The target, holo-[acyl-carrier-protein] synthase from an unclassified Mycolicibacterium: MTELVPPPGYRIRTGCDIVAVAEVEQSIARFGDRYLRRVFTPGELSYSDGPDRAARLAARFAAKEAVIKAFAEPSAAFGFFDVEVETVGSVPRLVFRGTAARLAAEQGWVSSSVSLTHAPCHAAAMVAASCVESPRSTNG

The starting design, a 64-residue minibinder: PSREELEEEVMALPEFERWFAIKEEQLEEKLEENSDEISEEEKEEARRRFQETKRQRAKDFLAD

The target site combines a hydrophobic surface, including Phe31, Tyr35, Phe61, Ile68 and Phe80, with acidic Asp17, Glu23 and Glu65 and basic Arg30, Arg34 and Arg38. The binder lays its second helix across it, supported by the first and third. None of these binders has been made or tested; all structures and binding effects are predictions.

## Positions 19 and 57

What does Trp19Tyr + Arg57Asp do to the starting design? The predicted effect is strongly negative. In the second helix, Trp19 lies among the target's Phe61, Ile68, Phe78 and Phe80, while Arg57, in the third, hydrogen-bonds to the backbone of Phe78. The variant cannot be placed reliably. Tyrosine may underfill the space, but either substitution could be responsible.

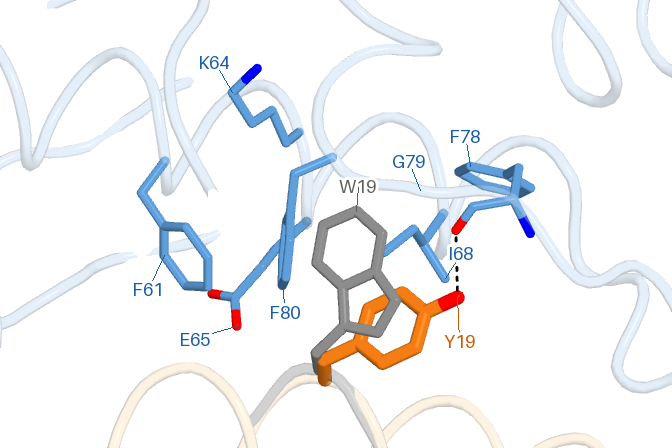
Trp19Tyr, old side chain gray and new orange, with target residues including Phe61, Ile68 and Phe80 in blue. Here and below, any dashes link polar atoms that lie close in one sampled model; the text goes by what most predictions agree on, which may be fewer bonds.

## Position 11

How does Met11Leu fare? It is predicted to improve binding, and becomes the best design so far. Neither side chain at this first-helix position keeps a lasting contact with the target, so the contacts do not explain the gain.

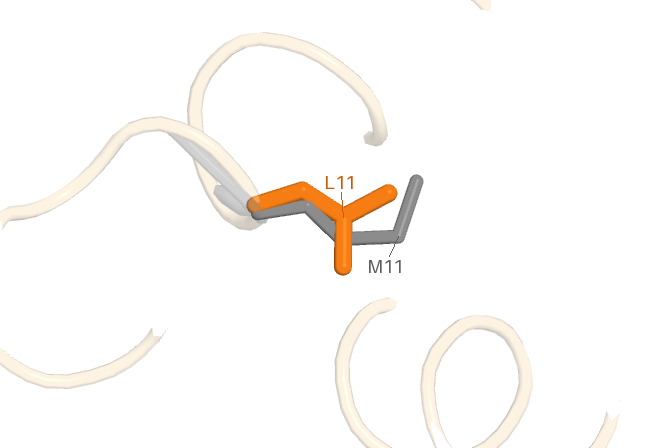
Met11Leu, with no target residue near enough to draw.

## Positions 14 and 18

What follows from Pro14Lys + Arg18His? The modelled interaction gets far weaker, with no dependable binding geometry. Early in the second helix, Pro14 rests on target Glu23, and Arg18 forms salt bridges with target Asp17 and Glu65. Shorter, mostly neutral histidine probably cannot replace those bridges, though losing the proline may also matter.

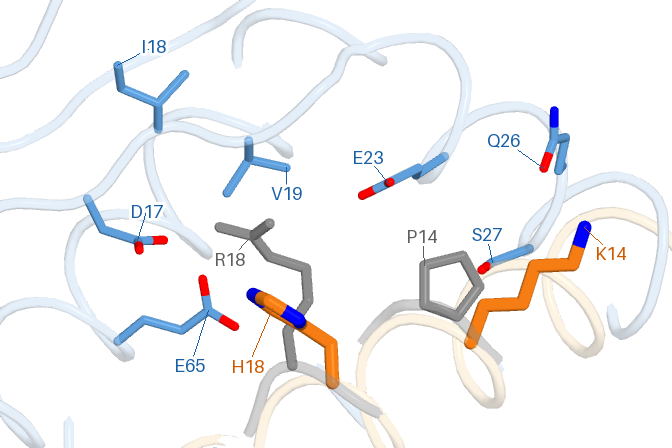
Pro14Lys + Arg18His laid onto the earlier pose, near target Asp17, Glu23 and Glu65.

## Positions 15 and 16

And Glu15Arg + Phe16Lys? This pair is predicted to be very harmful, leaving the binder's placement uncertain. From the second helix, Glu15 hydrogen-bonds to target Ser27 and Tyr35, and Phe16 meets target Phe80. Reversing one charge and putting another against an aromatic surface could each be costly.

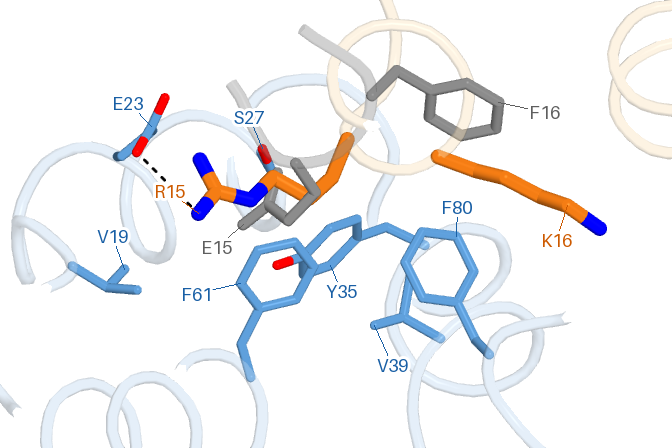
Glu15Arg + Phe16Lys beside target Ser27, Tyr35 and Phe80.

## Position 63

Does Ala63Tyr help or hurt? It is predicted to impair binding. In the binder's tail, the Ala63 backbone hydrogen-bonds to target Arg34 and Arg38. Tyrosine instead lies against target Phe81 and bonds to its backbone. The binder shifts, and its Val10, Leu13 and Phe16 lose contact with target Phe31, Ser27 and Phe80, respectively, apparently a poor exchange.

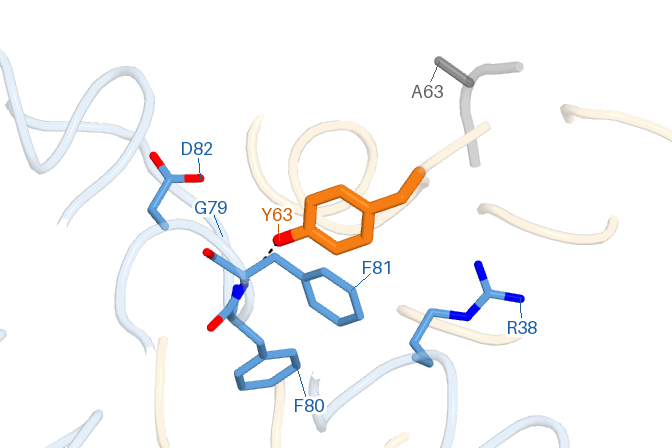
Ala63Tyr, with the old binder laid onto the new pose, near target Arg38 and Phe81.

## Positions 22 and 60

What should we expect of Ile22Asn + Asp60Pro? The predicted effect is severely negative, and no convincing complex emerges. Ile22, in the second helix, sits against target Glu65, Ile68 and Lys69; Asp60 only grazes target Arg38. Asparagine sacrifices hydrophobic surface and proline may distort the third helix, but their effects cannot be separated.

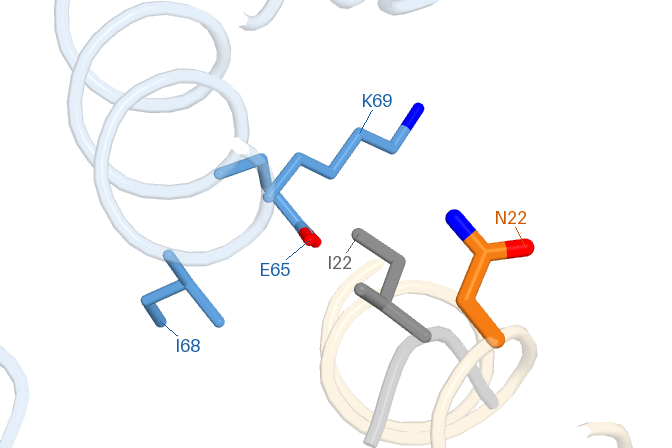
Ile22Asn beside target Glu65, Ile68 and Lys69.

## Position 26

Which way does Gln26Met move things? The modelled interaction gets weaker. This second-helix glutamine hydrogen-bonds to the backbone of target Ile68. Methionine fits against target Ile68, Ala72, Glu73 and Pro74 but cannot donate that bond, and binder Lys23 loses its bonds to the Glu73 and Pro74 backbone. These losses seem to outweigh a new bond from binder Arg57 to target Ala77.

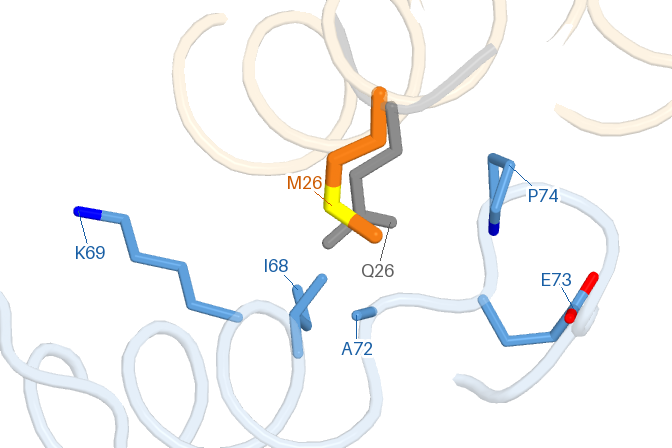
Gln26Met beside target Ile68, Ala72, Glu73 and Pro74.

## Positions 15 and 61

What about Glu15Lys + Phe61Trp? It is predicted to impair binding greatly, giving no trustworthy pose. Lysine cannot accept the hydrogen bonds that Glu15 takes from target Ser27 and Tyr35. The binder's third-helix Phe61 nestles among target Phe31, Arg34, Tyr35 and Arg38, where tryptophan may be too bulky. Either could explain the loss.

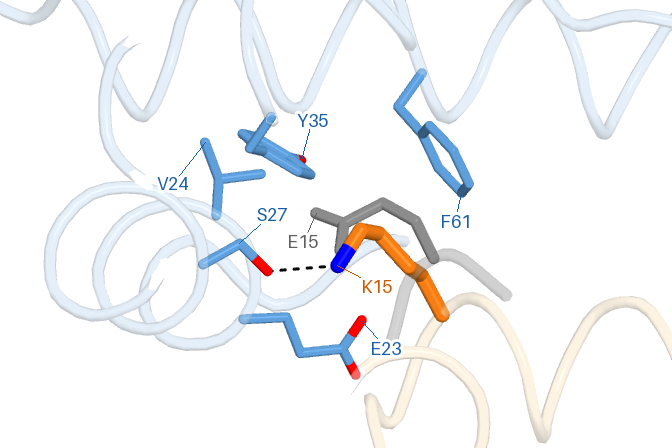
Glu15Lys near target Glu23, Ser27 and Tyr35.

## Position 57

How does Arg57Ile compare? It is predicted to be helpful, and joins Met11Leu in the best design so far. The third helix gives up its hydrogen bond to target Phe78, and isoleucine merely brushes target Phe80. Binder Arg18 and Lys23 also lose bonds to the target backbone, but binder Phe16 now reaches target Tyr35 and Val39. Better hydrophobic packing may account for the gain.

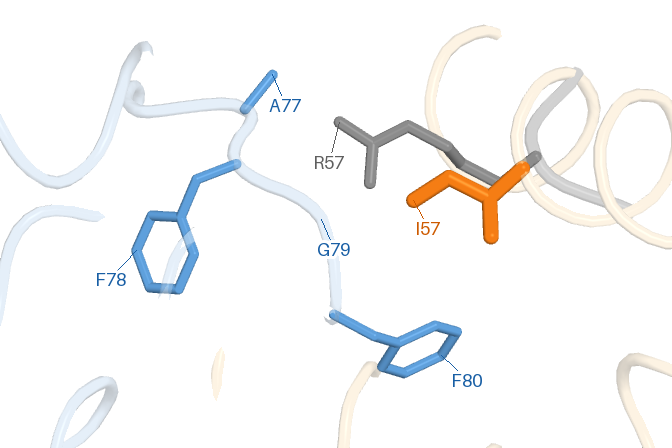
Arg57Ile beside target Phe78 and Phe80.

## Positions 53 and 57

Where does Thr53Ala + Ile57Phe take us? The modelled interaction gets stronger, and both third-helix substitutions are kept. Phe57 settles against target Phe80, while position 53 trades a faint contact with target Ala77 for one with Ala76. Binder Lys23 now bonds to the backbone of target Ser75 and Phe78 instead of Ala76. The aromatic pairing is a plausible cause, though neither substitution is tried alone.

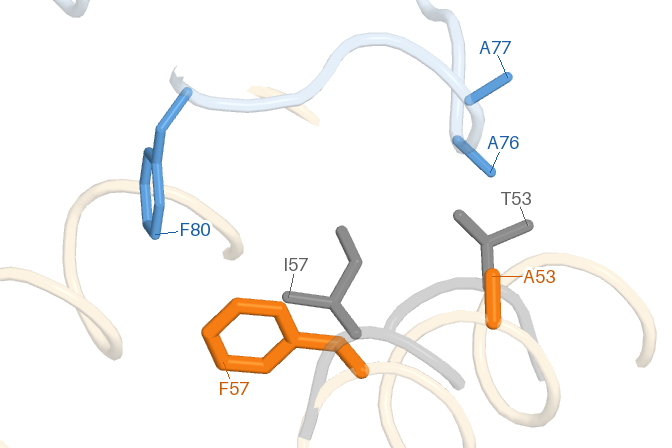
Thr53Ala + Ile57Phe near target Ala76, Ala77 and Phe80.

## Position 38

What comes of Ile38Leu? Predicted binding is about the same, so the best design so far keeps isoleucine. This binder loop position has no stable target contact with either residue.

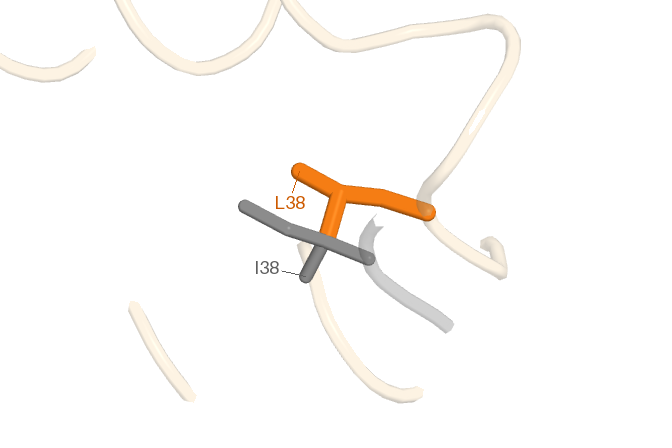
Ile38Leu, with no target residue within drawing distance.

## Position 10

How about Val10Ile? It is predicted to be harmless, but offers no clear gain and is not retained. Both side chains reach from the first helix to target Phe31, suggesting that valine already supplies enough hydrophobic surface.

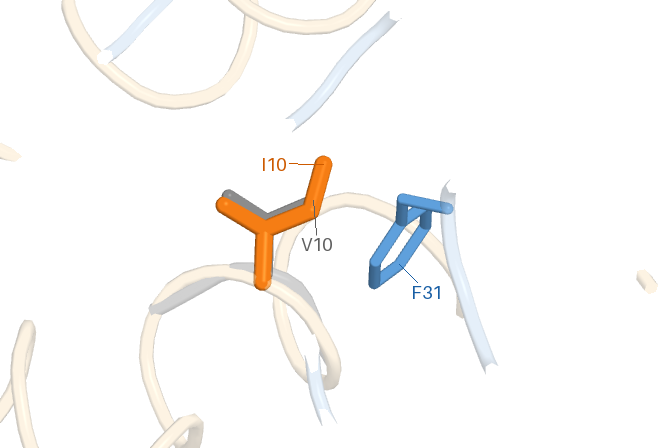
Val10Ile beside target Phe31.

## Position 18

What happens with Arg18Lys? The predicted effect is roughly neutral, and arginine stays. Lysine preserves the salt bridges to target Asp17 and Glu65, loses the one to Glu23 and adds a hydrogen bond to the backbone of target Ile18. A long, positively charged side chain appears sufficient in this acidic patch.

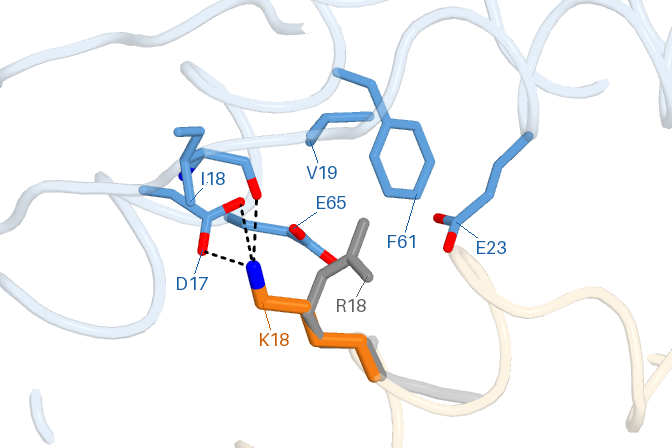
Arg18Lys among target Asp17, Ile18, Glu23 and Glu65.

## Position 19

What does Trp19Phe bring? Its predicted effect is negative. Phenylalanine still meets target Ile68 and Phe80, but loses tryptophan's packing against target Phe61, Lys64, Glu65, Phe78 and Gly79. Nearby, binder Arg18 loses its bridge to target Asp17, and binder Ile22 leaves target Ile68. The larger indole ring seems to fill this space and steady its neighbors.

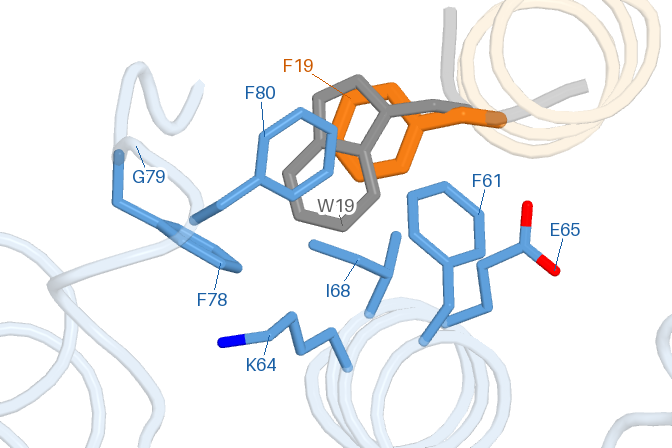
Trp19Phe among target Phe61, Ile68, Phe78 and Phe80.

## Position 60

How does Asp60Lys turn out? The modelled interaction is essentially unchanged, and aspartate remains. This third-helix position hydrogen-bonds to target Arg38 through its own backbone in both designs, which probably explains why charge reversal is tolerated.

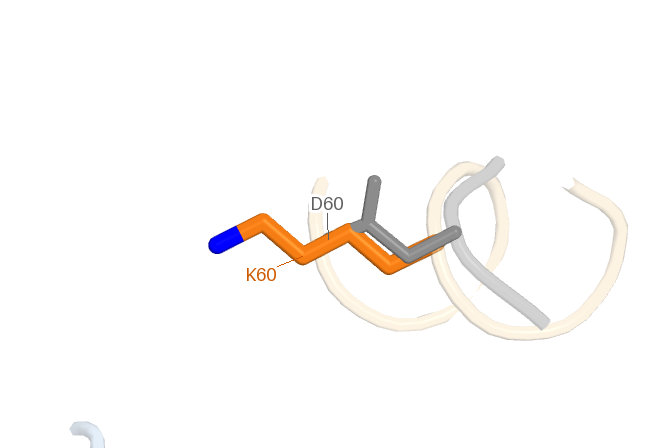
Asp60Lys, with no target residue close enough to be shown.

## Positions 15 and 16 again

What is the effect of Glu15Arg + Phe16Ile? It is predicted to be highly harmful. Arg15 forms salt bridges with target Asp17, Glu23 and Glu65, but the hydrogen bonds to target Ser27 and Tyr35 disappear, and binder Arg18 loses its bridges to Asp17 and Glu23. The arginines may be competing. Ile16 also keeps only target Phe80, losing Tyr35, Val39 and Phe61, so the blame may be shared.

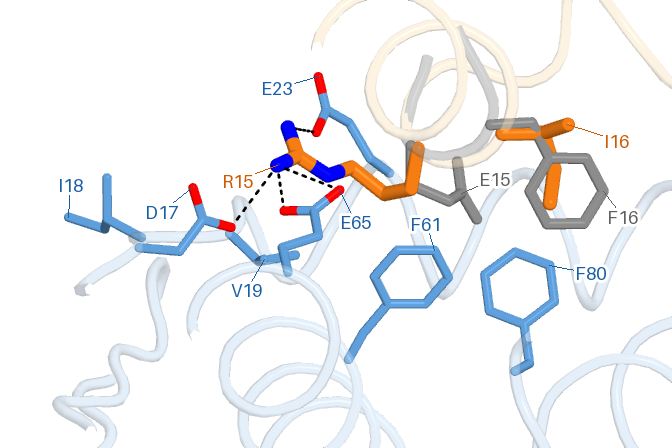
Glu15Arg + Phe16Ile near target Asp17, Glu23, Glu65 and Phe80.

## What the target wants

The best design overall carries Met11Leu + Thr53Ala + Arg57Phe and is predicted to bind far better than the start: PSREELEEEVLALPEFERWFAIKEEQLEEKLEENSDEISEEEKEEARRRFQEAKRQFAKDFLAD

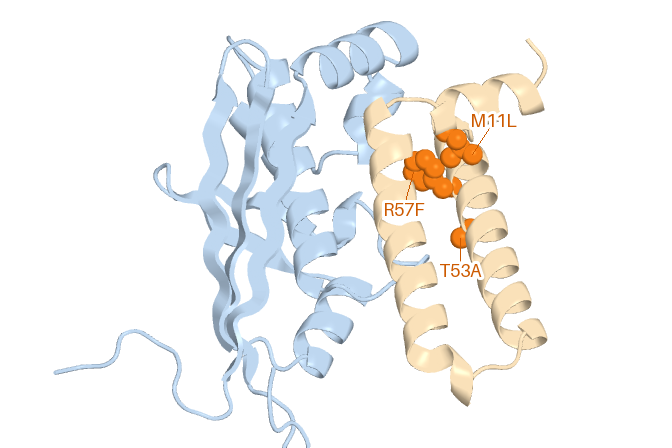
The final complex, target pale blue and binder pale orange, with side chains that differ from the start as orange spheres.

The predictions favor a second helix with tryptophan at 19 for the hydrophobic surface, arginine or lysine at 18 for the acidic patch, and glutamine at 26 to bond to the target backbone. They also support keeping the binder's hydrogen-bond acceptor Glu15 and hydrophobic Phe16, Ile22 and Phe61, although that evidence comes from paired substitutions. A hydrophobic residue at 57, facing target Phe80, is favored, with phenylalanine alongside Ala53 doing best. Leucine at 11 is preferred for reasons the contacts do not reveal.

Binder positions 10, 38 and 60 tolerate the substitutions tried singly. The predictions argue against a smaller ring at 19, methionine at 26 and tyrosine at 63, and, less certainly, against positive charge at 15 or proline at 60.